The surface this minibinder covers on the late competence development protein ComFB, from Gallaecimonas, is mostly helical, with exposed hydrophobic side chains set among charged ones.

Target sequence: MHLSDEIHNLVERLLLDELNQSPPDLPSEEWADLCCLVLNKVQPRYVRHDVDALYYMGDGDWDNLRRQIKAAIKESLDFLTSEGARH

Starting binder, 94 residues: SPRRRRIDLDAMPEGRFNALLNNIAELKRLDPDLLPDMFESGDLIFLSDDPELVSFMTRMVRSLREIESEEEMEDLKREGRRVFRRHLRRRRRQ

The two are predicted to dock like this:
């Protein structure tokens, strides 16, 4: 069994959605670093399939997750650009 | 393939139905084909004895690919809330 084929993190899906709407000003080799930093800052929401959100997501949950993701992106970009400025 | 999902609308309180509408809208934003494809394949089923409610849910899910603006989605959600309130009135009379 490959676990990554069987369960998915809804936060990862939402992160990609946010980045597609607001692409970061980063070299392509740093995009994976950004995603790792963000995903380690936001509590995961594992599902077997995206449709399961119909059952799990309650009032305000989508907005709360999107706000956490946006904040995590900002913090992670600040970290990565500060690190790049030192070098 | 997706697991079959059965959603019993007659068992829902109003708050849960309103959350369902919002969840449909959010999933449409992420992938406009997800729910329509599952509906067409029979993997997503809305259950209710109220034909107006079943008709609305069918139309909403089938239209998701065609909705282009947040205003259109909000109008549809508002219509859904009205339909469900009528359903609740009918349910109390039963």
């Amino acid at each position: 069994m490959h676990l990554s084929d069987e369960i998915h993190n809804l936060v990862e899906r939402l992160l990609l959605d946010e980045l597609n709407q607001s692409p970061p000003d980063l070299p392509s080799e740093e995009w994976a670093d950004l995603c790792c930093l963000v995903l380690n800052k936001v509590q995961p929401r594992y599902v077997r399939h995206d449709v399961d959100a119909l059952y799990y997501m309650g009032d305000g949950d989508w907005d709360n997750l999107r706000r956490q993701i946006k904040a995590a992106i900002k913090e992670s970009l600040d970290f990565l650009t500060s690190e790049g400025a030192r070098h | 393939s997706p697991r079959r999902r059965r959603i019993d609308l007659d068992a829902m309180p109003e708050g849960r139905f309103n959350a369902l509408l919002n969840n449909i809208a959010e999933l449409k934003r992420l992938d406009p084909d997800l729910l329509p494809d599952m509906f067409e394949s029979g993997d997503l089923i809305f259950l209710s004895d109220d034909p107006e409610l079943v008709s609305f849910m069918t139309r909403m899910v089938r239209s998701l690919r065609e909705i282009e603006s947040e205003e259109e989605m909000e109008d549809l959600k508002r219509e859904g809330r009205r339909v469900f309130r009528r359903h609740l009135r009918r349910r109390r009379r039963q």

The binder's first helix lies across target A53, L54 and W62 and reaches R13, L14 and D17. Its second helix meets target D50 and V51, while its first strand runs beside target D52 and Y55. All structures and outcomes here come from computational prediction, and none has been measured.

Each variant applies swaps to the current lead, the best design so far. Swapped residues always belong to the binder.

## Variant 1: R5->Y/N23->I/M38->L

Strand residue R5 forms a salt bridge with target D52. N23, in helix 1, hydrogen-bonds to the target backbone and W62, and M38, in helix 2, touches target V51. The calculation disfavors this combination.

Y5 hydrogen-bonds to target D52, I23 rests against target A53, L54, M57 and W62, and L38 keeps the methionine's contact. The added packing may not repay the lost polar bonds in this setting.

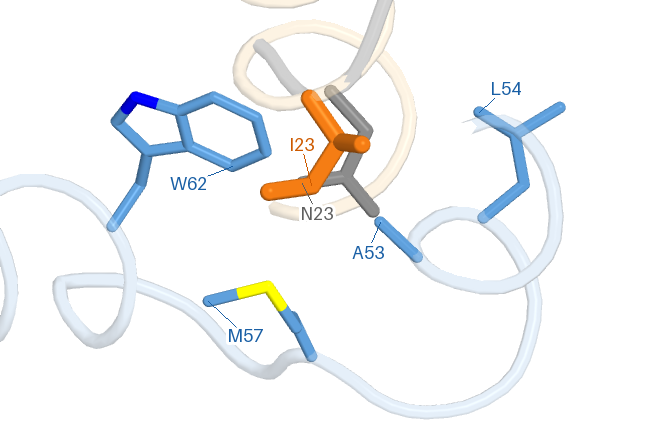
N23->I beside target A53, L54, M57 and W62, with the old side chain gray, the new one orange and target residues blue. Throughout, dashed lines are the polar contacts of just the one model drawn; a bond that most other predictions lack is treated as absent in the text.

## Variant 2: L30->I/M38->S

In helix 1, L30 lies against target R13, L14, D17 and W62, while M38 meets target V51. Predicted binding is reduced.

I30 keeps those neighbors but loses a backbone hydrogen bond to target R13, and S38 makes no lasting contact. Serine is probably too small and polar to cover the valine, though either swap could contribute.

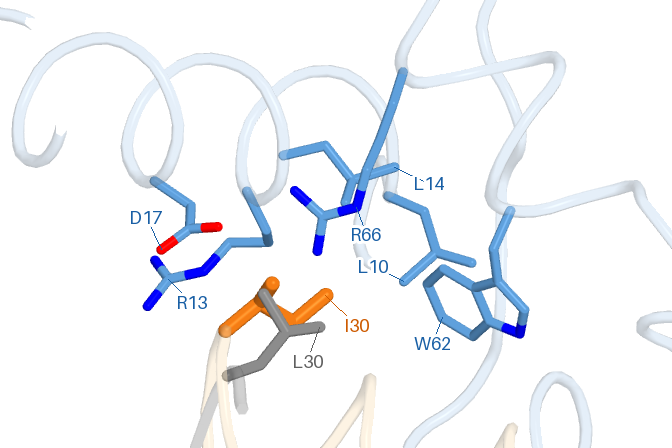
L30->I among target R13, L14, D17 and W62.

## Variant 3: L27->G/L35->A

L27 in helix 1 covers target D50, A53 and L54, and L35 in helix 2 touches target V51. The pair is strongly disfavored.

The binder can no longer be placed reliably, so new contacts cannot be read. Both swaps remove hydrophobic bulk, and glycine may also loosen the helix.

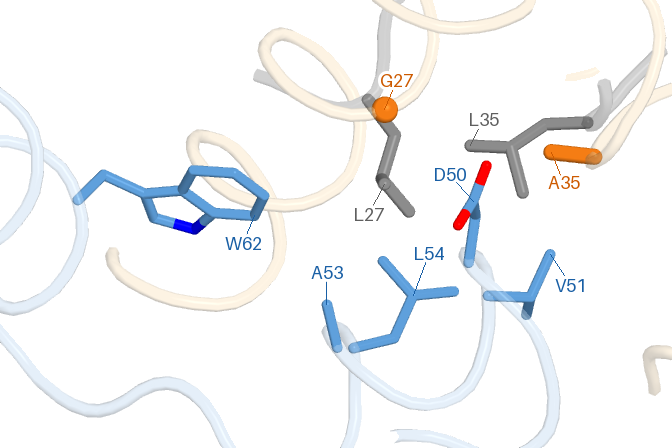
L27->G/L35->A near target D50, V51, A53 and L54.

## Variant 4: I24->F/L27->M

Binder I24 only grazes target L54, which L27 contacts from one helical turn away, along with target D50 and A53. Predicted binding falls.

F24 now packs against target L54, but M27 loses target A53, and the strand gives up contacts with target Y55. Extra bulk here may disturb the neighboring fit.

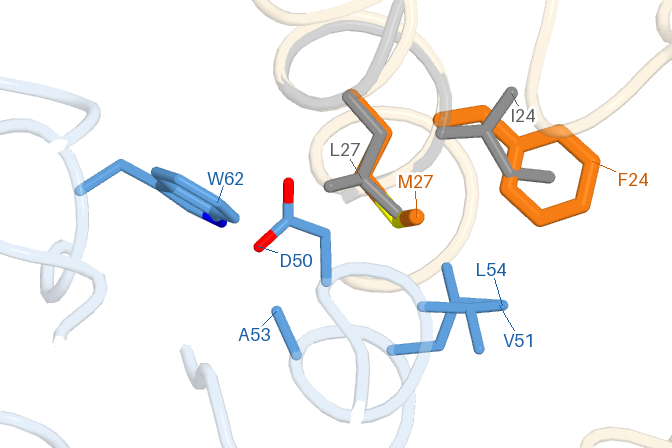
I24->F/L27->M beside target D50, A53 and L54.

## Variant 5: N23->I/E26->Y

N23 hydrogen-bonds to the target backbone and W62. E26, also in helix 1, touches target W62 and pairs with target R66, but sits near the like charge of target D63. The calculation strongly favors this variant, which becomes the current lead.

The binder shifts its pose. Y26 nestles among target L10, L14, D17, A53 and W62, and I23 covers target A53, L54, Y56, M57 and W62. Together they plausibly form one continuous hydrophobic contact. I23 also appeared in disfavored variant 1, which points toward tyrosine or the pairing, although neither swap is tested alone.

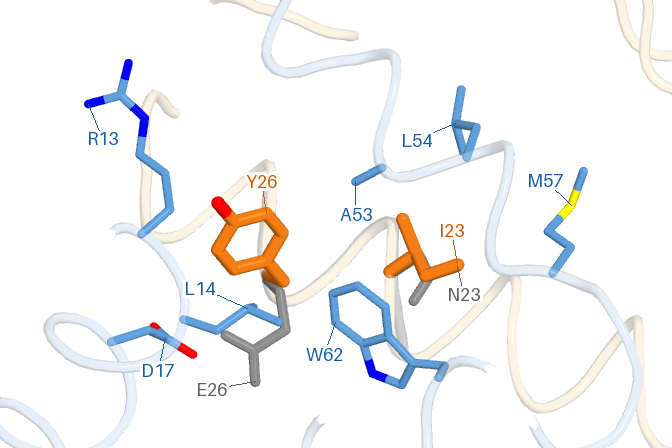
N23->I/E26->Y near target L14, D17, L54 and W62, with the old binder laid onto the new pose.

## Variant 6: R5->Q/L20->N/L27->F

In the shifted pose, R5 pairs with target D52, L20 in helix 1 touches target M57, and L27 meets target D50, V51 and L54. Predicted binding drops sharply.

No dependable arrangement emerges. Losing a salt bridge, making a hydrophobic contact polar and crowding in a ring are all possible causes.

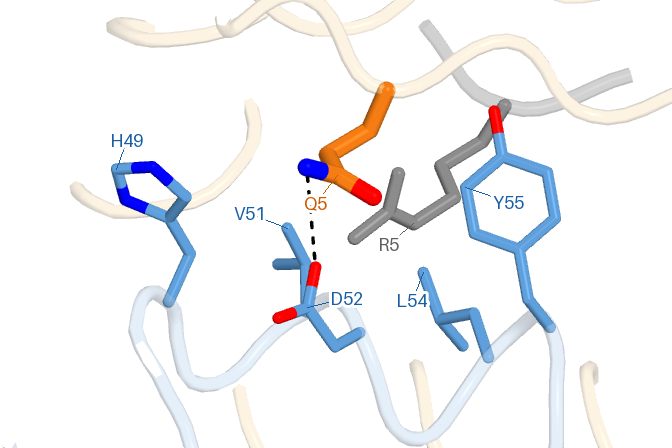
R5->Q beside target V51, D52, L54 and Y55.

## Variant 7: Y26->G/L30->I

Y26 occupies the site around target L10, L14 and W62, while L30 now rests on target D50. This pair is heavily disfavored by the calculation.

The binder's position becomes uncertain. Glycine removes the entire ring and is a poor helix former, making it the likelier cause, though I30 may add to the loss.

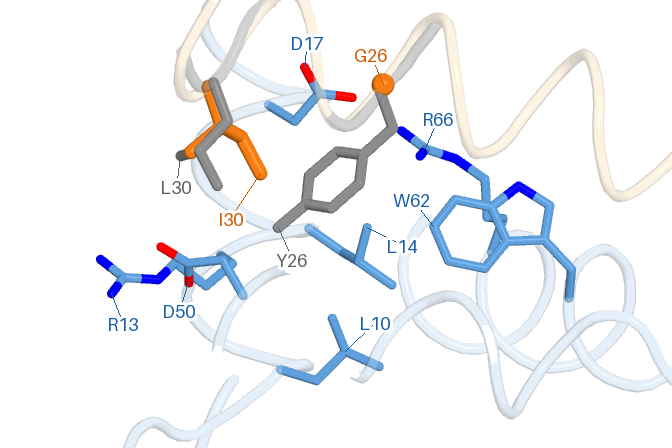
Y26->G/L30->I near target L10, L14, D50 and W62, with the variant laid onto the earlier pose.

## Variant 8: I7->Q/L35->Q

On the strand, I7 contacts target M57, while L35 only brushes target V51. Predicted binding is greatly reduced.

The prediction settles on no clear complex. Such modest contacts hardly explain so large a loss; perhaps these hydrophobic residues also support the binder's own fold.

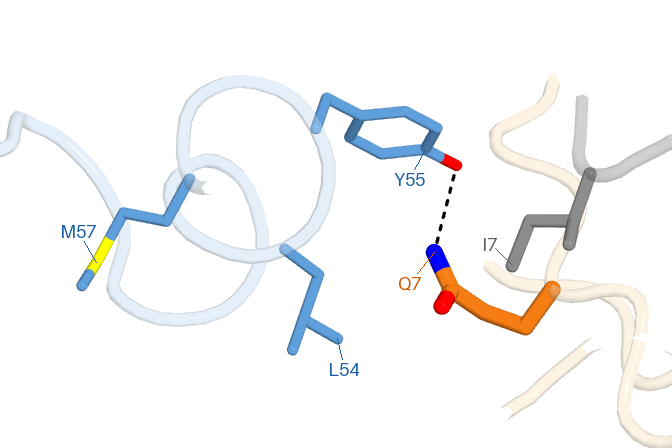
I7->Q near target L54, Y55 and M57.

## Variant 9: R16->L/R29->S

These arginines lie toward opposite ends of helix 1. R16 touches target M57, and R29 forms a salt bridge with target D17 and contacts target Q21. The calculation strongly disfavors the swaps.

Placement is unreliable. Serine cannot replace the salt bridge, which may steady that end of the helix, but its effect cannot be separated from the leucine's.

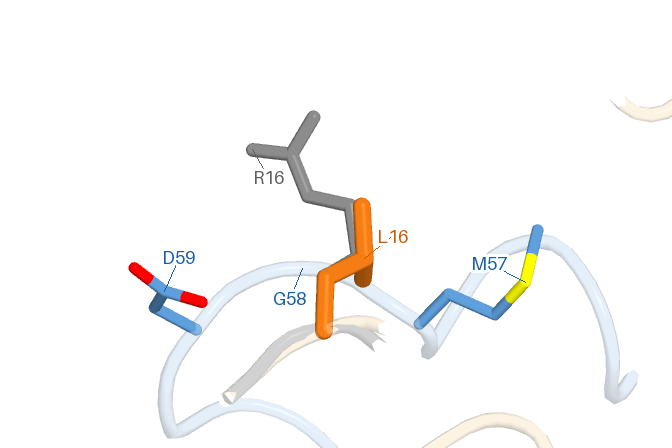
R16->L near target M57, G58 and D59, with the variant superimposed on the earlier pose.

## Variant 10: P13->L/G15->N/L27->Q

P13 and G15, around the start of helix 1, skim target D59. L27 lies against target D50, V51 and L54. A large reduction in predicted binding follows.

There is no trustworthy pose to inspect. Glutamine may suit the nonpolar patch poorly, and replacing proline and glycine could alter how the backbone enters the helix.

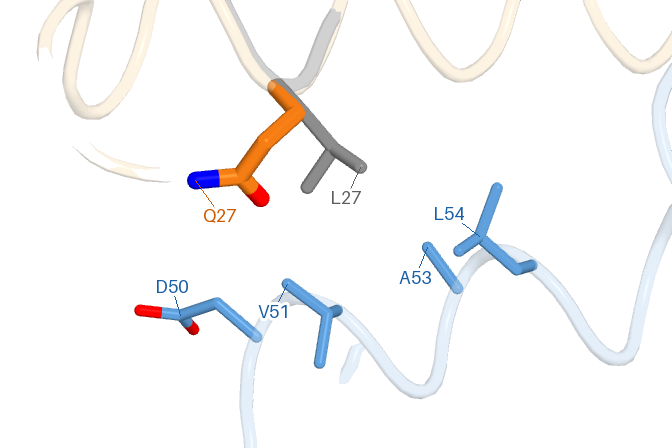
L27->Q beside target D50, V51 and L54, with the variant laid onto the earlier pose.

## Variant 11: R16->Q/Y26->R

R16 contacts target M57, and Y26 sits among target L10, L14, D17, A53 and W62. The variant is strongly disfavored.

Its contacts cannot be assigned with confidence. Arginine could in principle pair with target D17, but burying a charge among leucines and a tryptophan is probably costly.

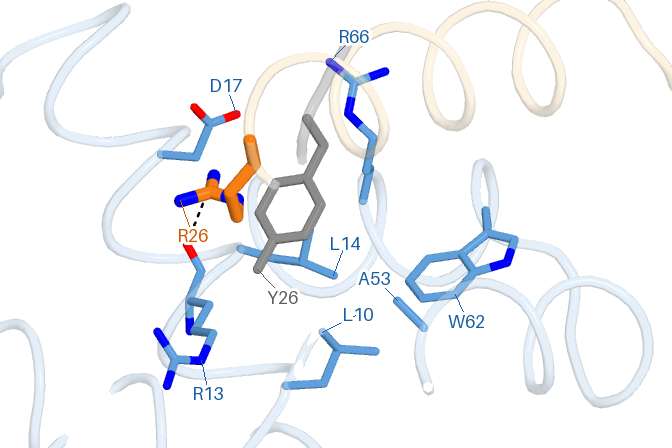
Y26->R among target L10, L14, D17 and W62.

## Variant 12: R16->E/S63->K

R16 rests on target M57, whereas S63, in helix 3, has no persistent target contact. Predicted binding improves, and both swaps pass into the current lead.

E16 still touches target M57, now joined by binder M12, while L27 loses target L54. K63 forms no stable contact. These changes do not clearly explain the gain. One possibility is helix stabilization, since glutamate generally suits a helix's amino end.

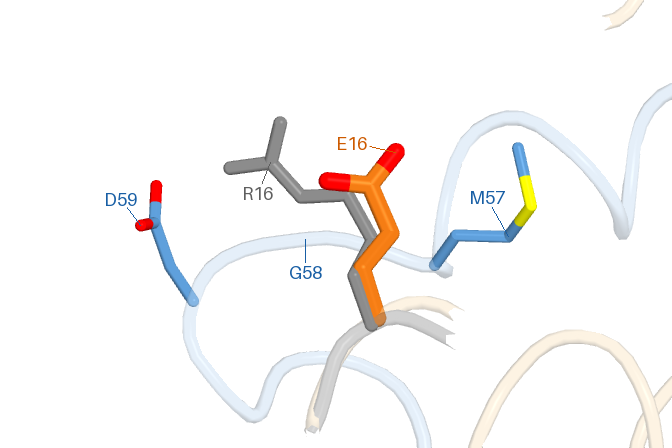
R16->E beside target M57, G58 and D59.

## Variant 13: R5->Y/E16->R/Y26->W

R5 pairs with target D52, E16 touches target M57, and Y26 lies between target L10, L14, A53 and W62. Predicted binding is much reduced.

Y5 hydrogen-bonds to target D52, and R16 to the target backbone. W26 keeps most of tyrosine's neighbors, trading target A53 for D50. The contacts look ample and leave the loss unexplained, though the larger ring may fit less well and removing E16 may undo the previous gain.

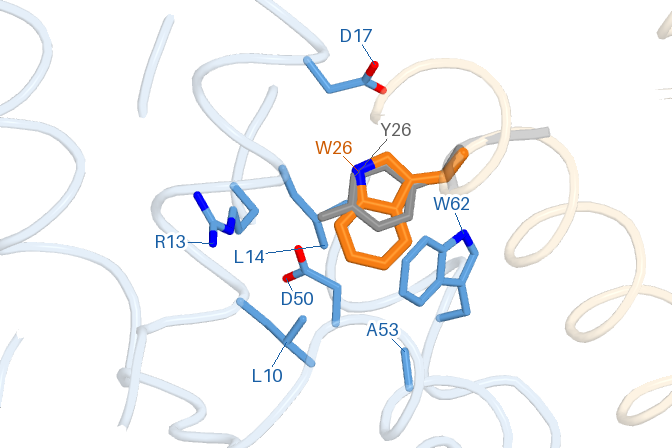
Y26->W among target L10, L14, D50, A53 and W62.

## Variant 14: E16->N/Y26->S

E16 meets target M57, while Y26 reaches from target R13 and L14 across to W62. The calculation weighs heavily against this pair.

No convincing pose results. Serine retains a hydroxyl but lacks tyrosine's reach and broad face, so it would probably leave the hydrophobic site unfilled.

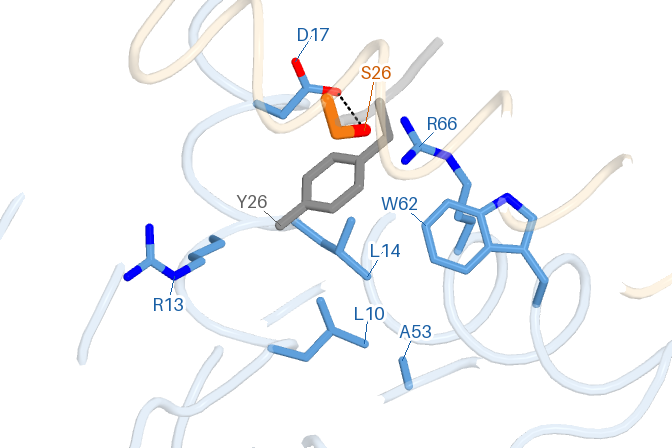
Y26->S near target L10, R13, L14 and W62.

## Variant 15: I7->V/A19->L/Y26->F

I7 lightly touches target L54, A19 in helix 1 sits against target M57, and Y26 has target R13 and D17 among its neighbors. Predicted binding declines steeply.

The binder finds no well-defined position. Tyrosine's hydroxyl may matter near those charged residues, but a leucine at 19 could equally crowd target M57. This variant cannot show that phenylalanine alone is harmful.

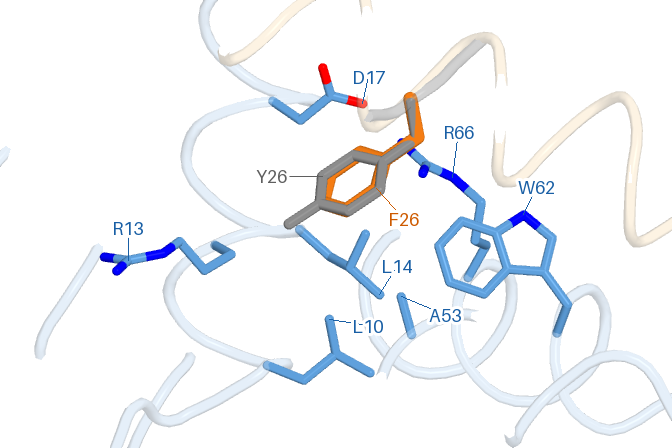
Y26->F near target R13, L14, D17 and W62, with the variant overlaid on the earlier pose.

## Variant 16: R5->W/L30->N

R5 forms its salt bridge with target D52 and touches target L54, and L30 contacts target D50. Predicted binding is essentially unchanged, so the current lead stays.

W5 spreads over target V51, L54 and Y55, and N30 hydrogen-bonds to target D50. These gains may offset the lost salt bridge, suggesting some freedom at both positions.

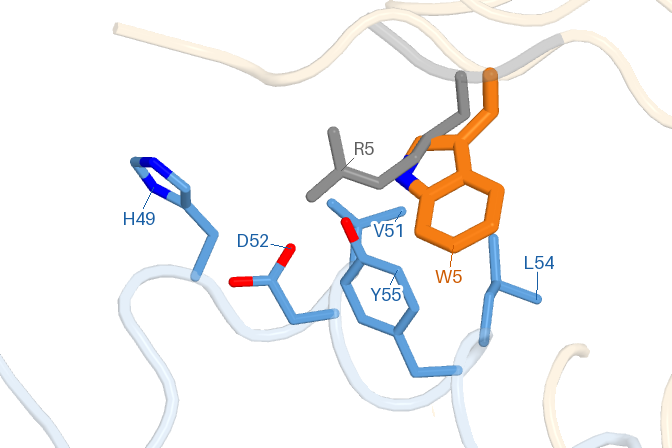
R5->W beside target V51, D52, L54 and Y55.

## Variant 17: I23->V/Y26->S/L27->F

I23 covers target A53, L54, M57 and W62, Y26 extends to target L10 and L14, and L27 meets target D50 and V51. The three swaps are strongly disfavored.

The modelled complex is too uncertain to interpret. Shrinking two central side chains probably leaves gaps that a larger neighbor cannot fill.

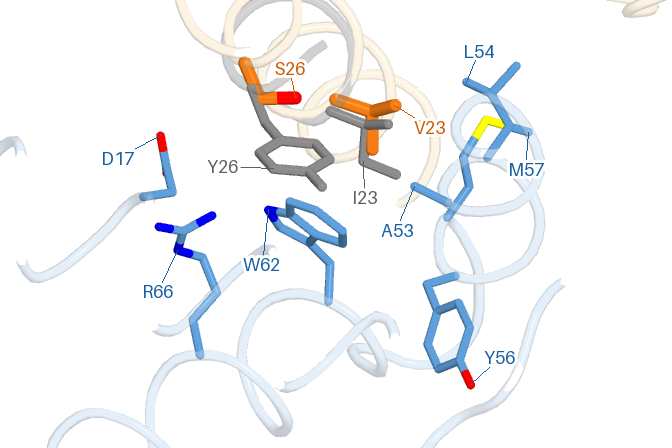
I23->V/Y26->S near target D17, L54, M57 and W62, with the variant laid onto the earlier pose.

## Variant 18: R5->Y/M38->L/R91->K

R5 contacts target D52 and L54, M38 touches target V51, and R91 in helix 4 has no regular target partner. This variant is favored by the calculation and becomes the current lead.

Y5 packs against target V51, L54 and Y55 while hydrogen-bonding to D52. L38 keeps target V51, and K91 has no steady contact. Binder I7 and L27 both gain packing with target L54, though L27 loses target D50.

Tyrosine plausibly helps by combining a ring with a polar bond. Y5 and L38 were also part of disfavored variant 1, so their value may depend on the shifted pose or the other swaps.

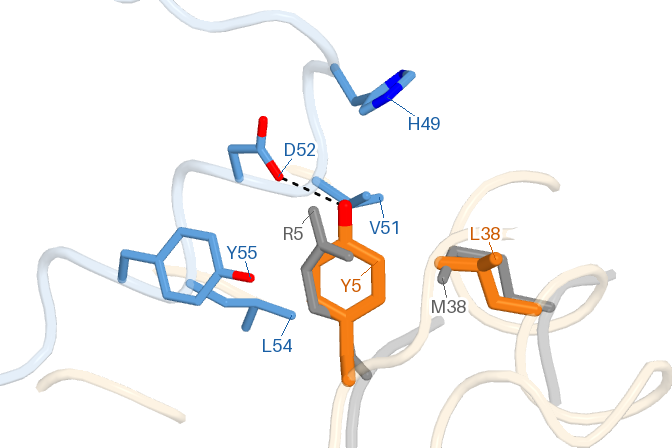
R5->Y/M38->L beside target V51, D52, L54 and Y55.

## Variant 19: E16->R/I23->N/L34->S

E16 touches target M57 and G58, I23 covers target A53, L54, M57 and W62, and L34 in helix 2 meets target V51. Predicted binding is reduced by a wide margin.

N23 restores hydrogen bonds to the target backbone and W62, but R16 holds no contact and S34 scarcely reaches target V51. Binder A19 and L20 also lose target M57. The hydrogen bonds apparently cannot make up for so much lost packing.

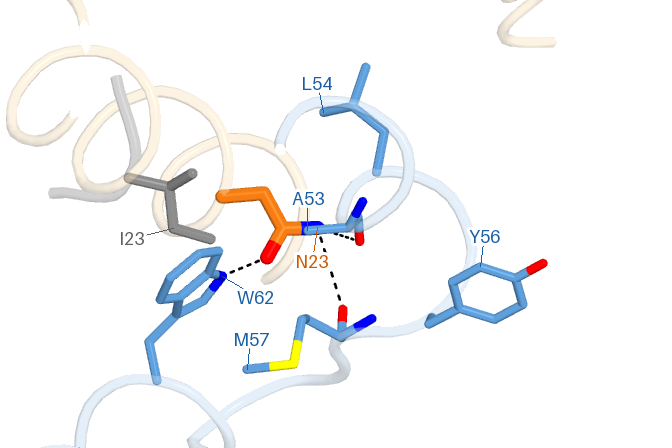
I23->N beside target A53, L54, M57 and W62.

## The resulting design

Variant 18 is the best design overall, far ahead of the start in predicted binding and with a confidently modelled interface. It carries R5->Y/R16->E/N23->I/E26->Y/M38->L/S63->K/R91->K, accumulated from variants 5, 12 and 18.

Final sequence: SPRRYRIDLDAMPEGEFNALLNIIAYLKRLDPDLLPDLFESGDLIFLSDDPELVSFMTRMVRKLREIESEEEMEDLKREGRRVFRRHLRRKRRQ

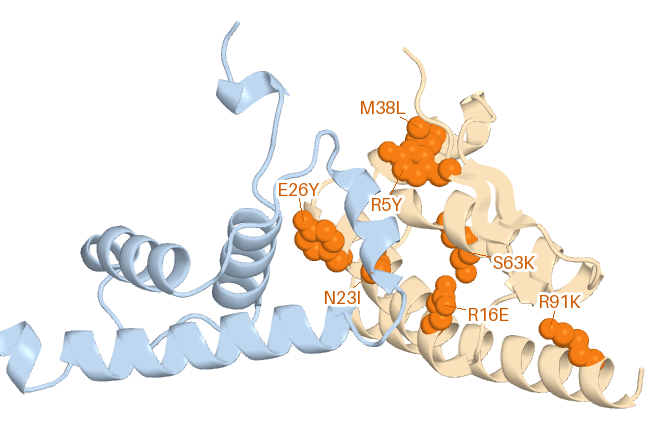
The whole final complex, with the target pale blue, the binder pale orange and side chains that differ from the start as orange spheres.

## What this target wants

The predictions favor a binder whose first helix presents a broad hydrophobic face. At its center, Y26 lies among target L10, L14 and W62, and I23 covers target A53, L54 and M57. Binder A19 and L20 add contact with target M57, while leucines at 27, 34 and 38 surround target V51.

Around this center, the favored design has Y5 offering both a ring and a hydrogen bond to target D52, R29 pairing with target D17, and glutamate at 16. Position 30 appears to accept leucine or asparagine. The lysines at 63 and 91 have no demonstrated role of their own.

The calculations disfavor combinations that replace Y26, shrink I23, alter L27, remove R29, or put small or polar residues at binder positions 7, 20, 34, 35 and 38. Since every swap came with others, these are preferences for combinations, and the most consistent is to keep the hydrophobic center filled without crowding it.